# Mutating an antibody Fv against an acyl carrier protein

The target is an acyl carrier protein from Alphaproteobacteria, a member of the family of small proteins that carry growing acyl chains during biosynthesis. The site is mostly helical and mixes charged side chains with nonpolar ones.

Target sequence: MDDEQFEKLVKVIRRTFAQPQLEISRHTTAADVPGWDSLSNLFLIMEIEASFGVSLSADELAQLPDMGALGDFIGSREPQ

Starting Fv, VH and VL: VH: QVQLVQSGAEVKKPGSSVKVSCKASGGSISNYALSWVRQAPGQGLEWMGGIAPLFGLTNYAQKFQGRVTITADESTSTAYMELSSLRSEDTAVYYCARSRGLLPFGSNMYVWGQGTMVTVSS VL: QSVLTQPPSVSGAPGQRVTISCTGGNSNVIDDDFVHWYQQLPGAAPKLLIYGSNNRASGVPDRFSGSQSGTSASLAITGLQADDEADYYCQSGDIILKEAFFGGGTQLTVL

A model of the two together, with the target as the first chain:
Amino acid sequence: MDDEQFEKLVKVIRRTFAQPQLEISRHTTAADVPGWDSLSNLFLIMEIEASFGVSLSADELAQLPDMGALGDFIGSREPQ
Amino acid sequence: QVQLVQSGAEVKKPGSSVKVSCKASGGSISNYALSWVRQAPGQGLEWMGGIAPLFGLTNYAQKFQGRVTITADESTSTAYMELSSLRSEDTAVYYCARSRGLLPFGSNMYVWGQGTMVTVSS
Amino acid sequence: QSVLTQPPSVSGAPGQRVTISCTGGNSNVIDDDFVHWYQQLPGAAPKLLIYGSNNRASGVPDRFSGSQSGTSASLAITGLQADDEADYYCQSGDIILKEAFFGGGTQLTVL
Repeated sequence: MDDEQFEKLVKVIRRTFAQPQLEISRHTTAADVPGWDSLSNLFLIMEIEASFGVSLSADELAQLPDMGALGDFIGSREPQ
Repeated sequence: QVQLVQSGAEVKKPGSSVKVSCKASGGSISNYALSWVRQAPGQGLEWMGGIAPLFGLTNYAQKFQGRVTITADESTSTAYMELSSLRSEDTAVYYCARSRGLLPFGSNMYVWGQGTMVTVSS
Repeated sequence: QSVLTQPPSVSGAPGQRVTISCTGGNSNVIDDDFVHWYQQLPGAAPKLLIYGSNNRASGVPDRFSGSQSGTSASLAITGLQADDEADYYCQSGDIILKEAFFGGGTQLTVL
């Protein structure tokens, strides 16, 4: 996922958690984000679909170690 | 294809309330937010509020807080918007729109109802 | 005053390019969130054109495009056609207030 698309993913995460100044890098993990739980997972999955047109399951999200991996997953599935 | 069908036009007196319905066909309302947007004659679009039906979560525009109530009945796939203490400036077409995402204020509004004309006159 | 500012009108000749701007004074609305664009033909409900600032909705021709930079977003229409004559709205959200906002709308005239 290029830098422009990753910035878009950062906006999705900030929007989901209502934290416009949250620092996100490709190495950021779920543990690094305060308030990340199973409910916010569901909101994030749906916000990713809304912004990228990409569906992912909770199990798929759980397999991804960091935001860089999440970005690569989204990029591989993004509709043309 | 999801389609949103709204209730018919209404004529109301000042001080009364109106309740507009929005029925989804061809899909569930559970996994998406739904917004209510109005448009006064010759004016722009104005977001009133939205609901995430799965959780019963609502957000309202500050301008309408205290006068607007948005509800959903998942068993009938129908959302409702009720506006109370009507005034002449509430004369408008009222749209429901399905948004992507689960946040009540929505994201992009990709399906729109046909609109419901509400006229407030004495 | 609308939170999102659009020019009230723009015009262009058939075949030309026009742009419609959408600017926010509040960074939470444009800088912190995405911008979506809608077309409203006379007498019709709005229709989604552009979502997520730069993605075309299904069935929208590629002569419609969107972009976003800082506190500003833009809708570009190339190869203008008579049936592009419509009102155009930008929409974004304030993620702190948890509200959506529409721009004031732009009337496009094809001359």

One part of the site runs from Q5 to P20 and includes the basic residues K8, K11, R14 and R15. The other runs from L39 to G53 and includes the hydrophobic L39, L42, F43 and M46 beside the acidic E47.

Binder residues carry the prefix VH or VL and are numbered sequentially along each chain, not by an antibody convention. Residues without a prefix belong to the target. Each mutant is made from, and compared with, the best design so far, called the template. All structures and outcomes are computed, and none has been measured experimentally.

## 1. VH R100K and VL D33L

VH R100, in CDR-H3, rests against A50. VL D33, in CDR-L1, forms a salt bridge with R15, packs against it and makes a backbone hydrogen bond to K11. With lysine and leucine in their places, the modelled interface deteriorates sharply, and the starting design remains the template.

The mutant cannot be placed reliably on the target, so its contacts are unknown. Lysine preserves a charge whereas leucine removes one, which makes the lost pairing with R15 the likelier cause, although the mutations are not tested separately.

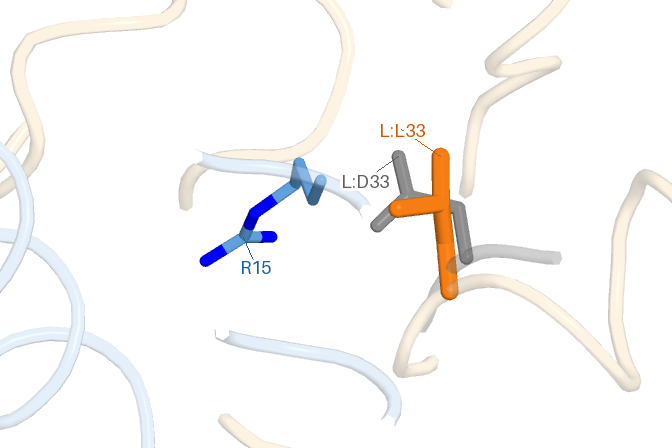
VL D33L beside R15, with the old side chain in gray, the new one in orange and the target residue in blue. Throughout, dashed lines are the polar contacts of just the one model drawn; some don't hold up in repeat predictions, and the text doesn't count them.

## 2. VH Y32R and VL D32G

VH Y32, in CDR-H1, only grazes M46, while VL D32, in CDR-L1, lies against P20. The double mutant comes out ahead in the prediction and becomes the template.

VH R32 packs against M46 and forms a salt bridge with E49, and VL G32 has no lasting contact. Arginine plausibly suits this spot because its long stem can cover methionine while its tip reaches an acid. Removing an aspartate from beside a nonpolar proline may also help.

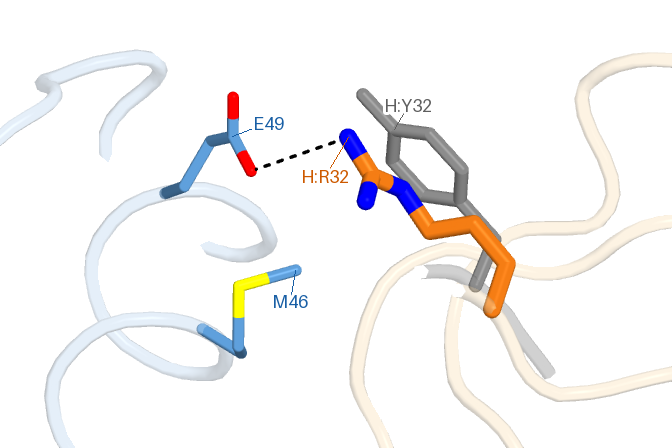
VH Y32R with target residues M46 and E49.

## 3. VH G106E and VL I30L

VH G106, in CDR-H3, makes a backbone hydrogen bond to R15, and VL I30, in CDR-L1, makes one to K11. This mutant is predicted to bind more weakly and is set aside.

VH E106 forms a salt bridge with R15 but also approaches the like-charged E47. VL L30 scarcely reaches K11, and VL D33 loses its hydrogen bond to that lysine, while VH F105 gains a backbone bond to R15. Repulsion, the looser hold on K11, or both may outweigh the gains.

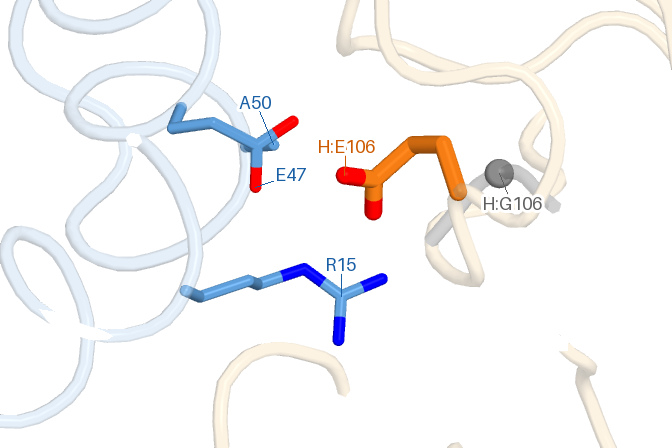
VH G106E with target residues R15, E47 and A50.

## 4. VH L54I and VH F105Y

VH L54, in CDR-H2, brushes L42, and VH F105, in CDR-H3, lies against R15. The modelled interface is essentially unchanged, so the template stands.

VH I54 has no persistent contact, but the neighbouring VH F55 now packs against L42. VH Y105 still covers R15, as might be expected of a mutation that retains the aromatic ring.

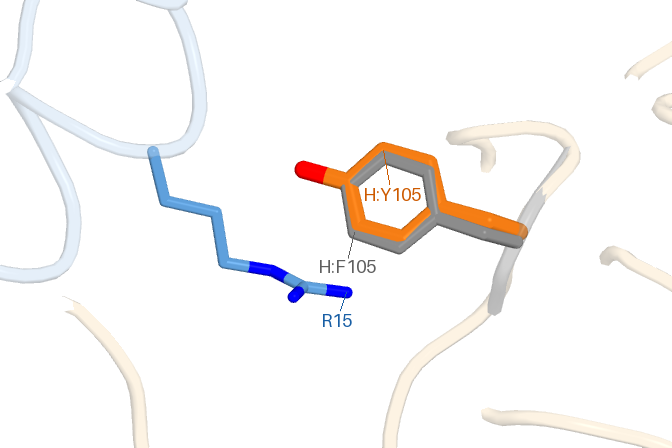
VH F105Y beside target residue R15.

## 5. VL F34L

VL F34, in CDR-L1, packs against K8, K11, V12 and S51. The leucine mutant is superior by the score and takes over as the template.

VL L34 retains only the lysine contacts, and VL I95 gains packing against R14. The salt bridge from VH R32 to E49 disappears, as does the hydrogen bond from VL D33 to K11. These contacts do not readily explain the gain, but a smaller nonpolar side chain may fit more comfortably against the lysine stems.

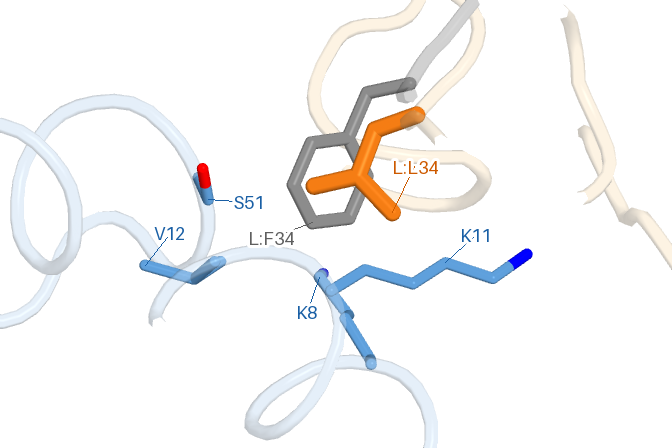
VL F34L with target residues K8, K11, V12 and S51.

## 6. VH G101I

VH G101, in CDR-H3, sits in marginal contact with M46, E47 and A50. Isoleucine here leaves the mutant far behind in the prediction, and it is discarded.

VH I101 packs against E47, and VH F105 gains a backbone hydrogen bond to R15. However, VH R100 comes away from A50, and both VH L103 and VH G106 lose contacts with R15. The branched side chain is probably too large and displaces the surrounding loop.

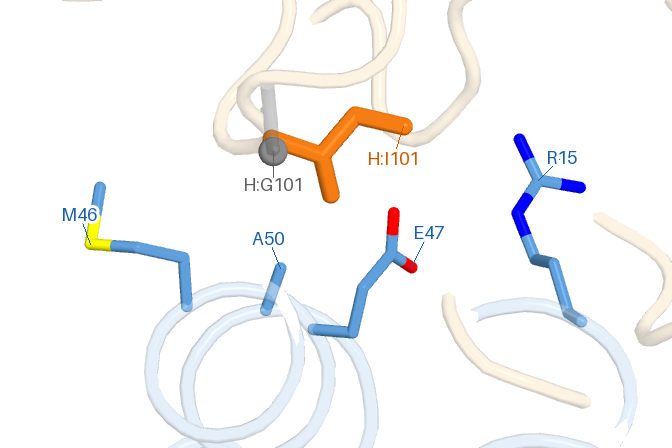
VH G101I with target residues R15, M46, E47 and A50.

## 7. VL L34H

VL L34 lies against K8 and K11. With histidine in its place, the design is predicted to bind much more weakly, and leucine is kept.

VH R32 recovers its salt bridge to E49, and VL H34 packs against both lysines and V12 while hydrogen-bonding to S51. VL I30 loses its backbone bond to K11. Partly burying a polar ring may cost more than the added contacts return.

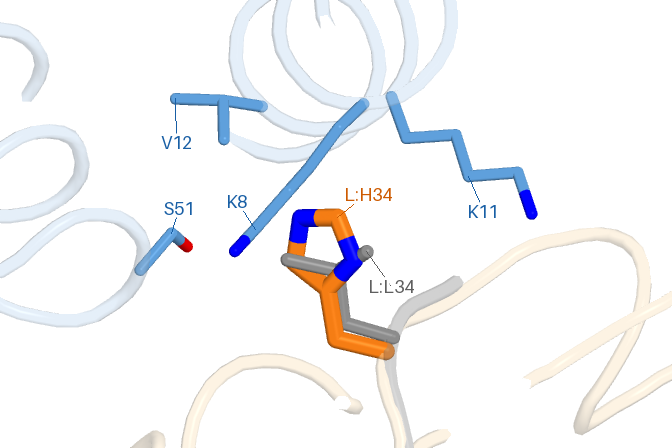
VL L34H with target residues K8, K11, V12 and S51.

## 8. VL L34D

The same leucine, which packs against K8 and K11, is now replaced by aspartate. The mutant is markedly inferior by the score and is not retained.

VL D34 hydrogen-bonds to S51 but neither packs against the lysines nor pairs with their charges. VL I30 again loses its bond to K11, and gains at E47 and E49, by VH L102 and VH R32 respectively, do not compensate. The four residues compared here suggest that the position needs a nonpolar side chain of moderate size, despite its charged neighbours.

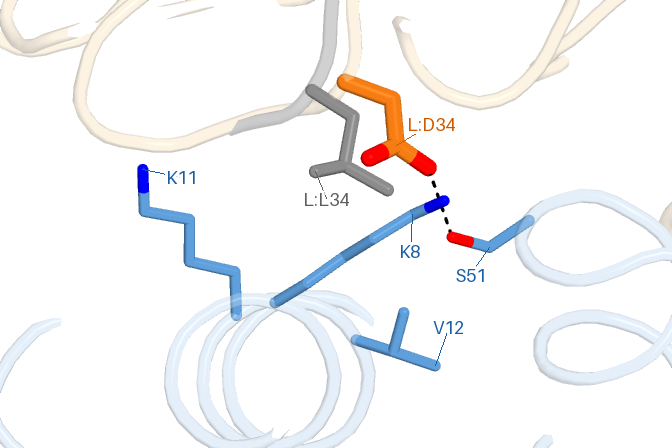
VL L34D with target residues K8, K11, V12 and S51.

## 9. VH N108W

VH N108, in CDR-H3, donates a hydrogen bond to the backbone of A50. On mutation to tryptophan the modelled interface deteriorates greatly, and the template is unchanged.

VH W108 keeps a bond to that backbone and adds packing against A50, but the framework residue VL Y51 loses contact with S51. The large indole may crowd the place where both antibody chains meet the target.

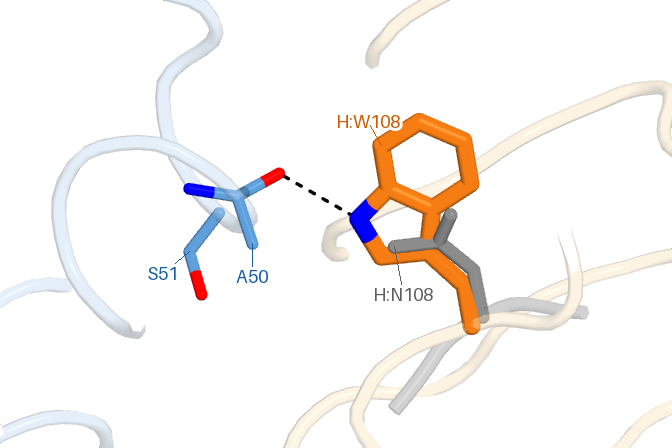
VH N108W with target residues A50 and S51.

## 10. VH G101A and VL N55V

VH G101 makes only glancing contact with M46, E47 and A50, as does VL N55, in CDR-L2, with K8, S51 and F52. The mutant is predicted to bind more tightly and becomes the template.

VH A101 packs against M46 and E47, and VL V55 against F52. VL D33 loses its packing against R15 but keeps the salt bridge. A methyl group seems to fit where isoleucine did not, and valine offers phenylalanine a nonpolar partner. Either mutation, or both, could account for the gain.

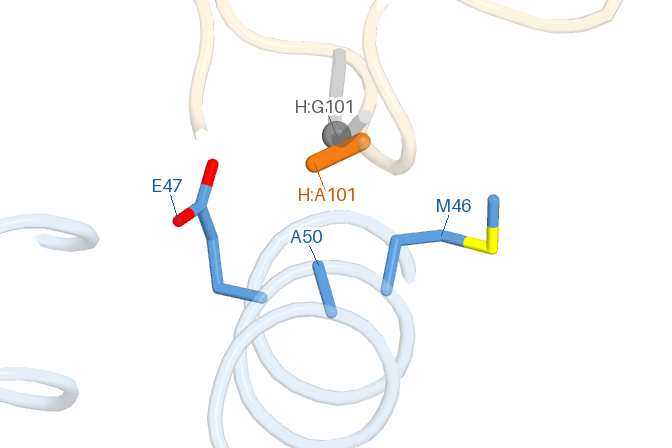
VH G101A with target residues M46, E47 and A50.

## 11. VH A52L and VL I96S

VH A52, in CDR-H2, makes no regular contact, whereas VL I96, in CDR-L3, packs against P20. The pair of mutations comes out level in the prediction and is not adopted.

VH L52 reaches F43 and VL I95 gains A18, but VL S96 only skims P20. Packing gained in one place may offset packing lost in another.

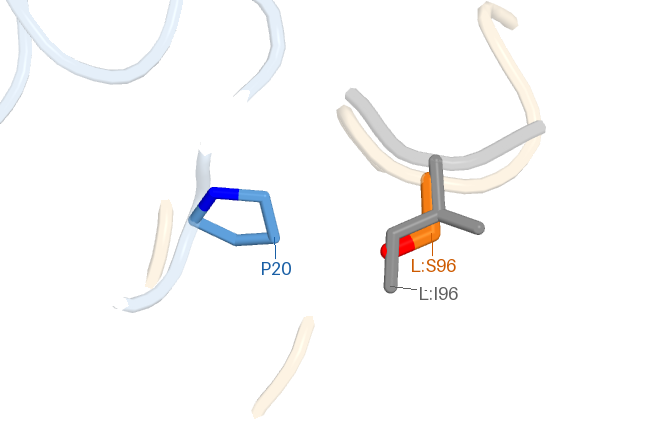
VL I96S beside target residue P20.

## 12. VH L57I and VH L103I

VH L57, in CDR-H2, touches F43, and VH L103, in CDR-H3, packs against R15, F43 and E47. The mutant is comparable by the score, and the leucines stay.

Both isoleucines preserve those contacts, although VL I95 loses R14. Hydrophobic bulk appears to matter more here than the position of the branch.

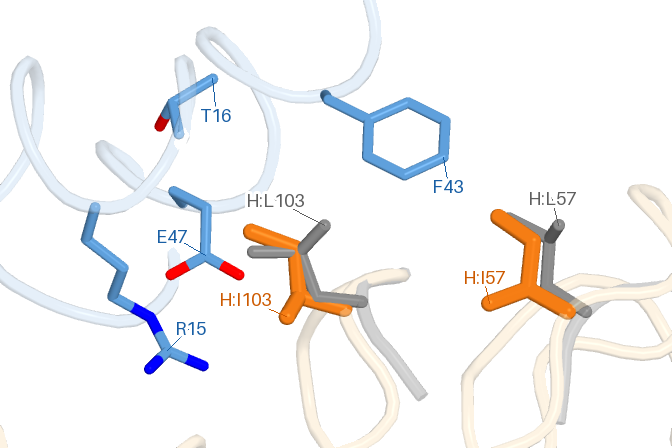
VH L103I and VH L57I with target residues R15, T16, F43 and E47.

## 13. VH S107W

VH S107, in CDR-H3, is in faint contact with R15 and E47. The tryptophan mutant falls behind in the prediction and is dropped.

VH W107 packs against R15 and A50, but VH A101 loses both M46 and E47. The ring probably makes room for itself by lifting another part of the loop off the helix.

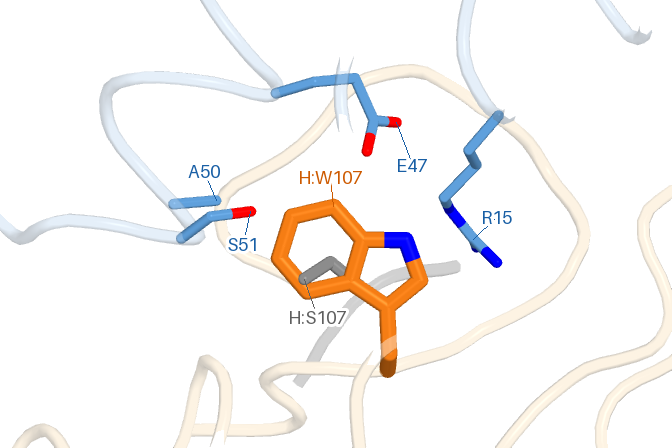
VH S107W with target residues R15, E47, A50 and S51.

## 14. VH S107D

Aspartate replaces the same serine, at the edge of R15 and E47. Predicted binding is about the same, and the template keeps serine.

VH D107 forms a salt bridge with R15 while lying close to E47. It is small enough to leave the loop's packing intact, but attraction and repulsion may roughly cancel.

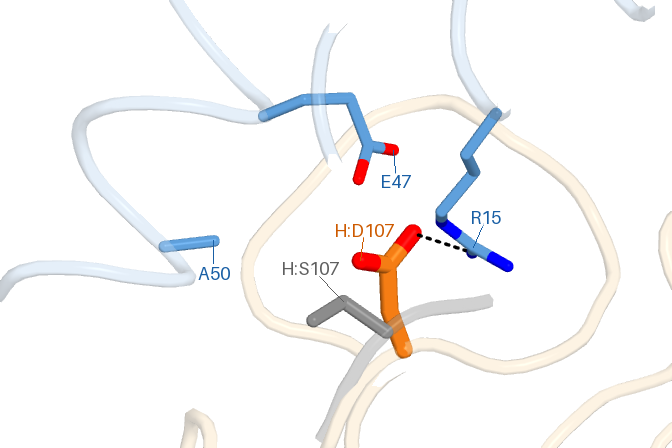
VH S107D with target residues R15, E47 and A50.

## 15. VL G93D

VL G93, in CDR-L3, has no sustained contact with the target. With aspartate here the modelled interface deteriorates, so glycine is retained.

VL D93 forms a salt bridge with R15, while VH A101 loses its packing against M46. Since VL D33 already pairs with R15, a second acid may add too little to repay its desolvation and the lost packing.

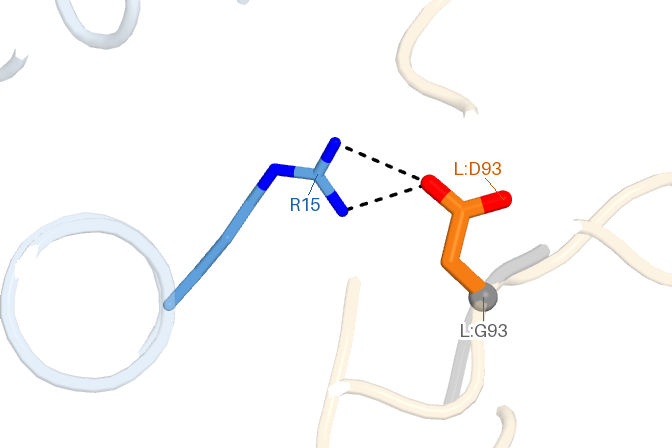
VL G93D beside target residue R15.

## 16. VH F105Y and VL D33G

VH F105 packs against R15, and VL D33 forms a salt bridge with it. This mutant is predicted to bind far more weakly, and the template stands.

VH Y105 now hardly meets R15, and VL G33 merely brushes K11. VL I95 loses R14, while VL L34 gains S51. Because VH F105Y was tolerated in mutant 4, albeit in a different background, the missing aspartate is the likelier cause, in agreement with mutant 1.

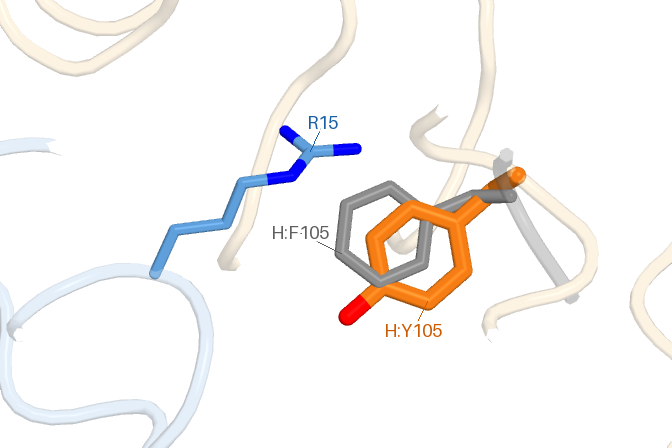
VH F105Y beside target residue R15.

## What the target asks of a binder

The best design is mutant 10, which carries VH Y32R and G101A with VL D32G, F34L and N55V. Its interface is modelled with confidence and is far superior by the score to that of the starting design.

Final Fv, VH and VL: VH: QVQLVQSGAEVKKPGSSVKVSCKASGGSISNRALSWVRQAPGQGLEWMGGIAPLFGLTNYAQKFQGRVTITADESTSTAYMELSSLRSEDTAVYYCARSRALLPFGSNMYVWGQGTMVTVSS VL: QSVLTQPPSVSGAPGQRVTISCTGGNSNVIDGDLVHWYQQLPGAAPKLLIYGSNVRASGVPDRFSGSQSGTSASLAITGLQADDEADYYCQSGDIILKEAFFGGGTQLTVL

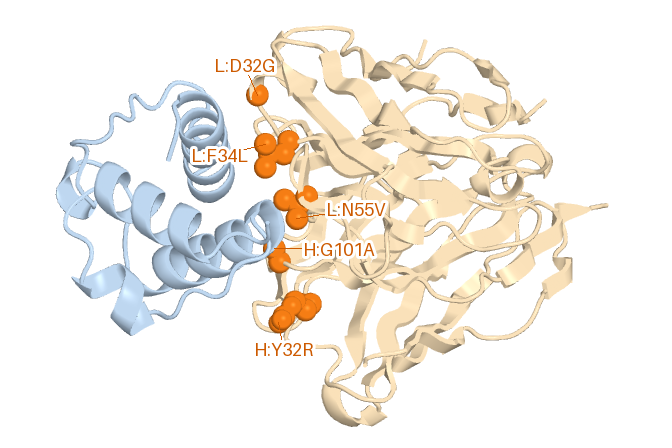
The final complex, with the target in pale blue, the binder in pale orange and the side chains that differ from the start as orange spheres.

The predictions favor hydrophobic cover for L39, L42, F43 and M46, supplied by VH F55, L57, L102 and L103. VH R32 adds packing against M46, though its salt bridge to E49 does not persist. R15 appears best served by one acid, VL D33, surrounded by the nonpolar VH L103, VH F105 and VL I95.

Elsewhere the predictions favor modest side chains: leucine at VL 34 against K8 and K11, asparagine at VH 108 for the backbone of A50 and, as a pair, alanine at VH 101 and valine at VL 55. Hydrogen bonds from VL D31 to K11, VL G52 to K8 and VL N54 to Q5 and K8 also hold the site, while VL I95 and I96 cover P20.

The changes to avoid, on this computed evidence, are removal of VL D33, polar residues at VL 34, and bulky residues at VH 101, 107 or 108. Further acids near R15 bring no predicted benefit, even when they form a salt bridge.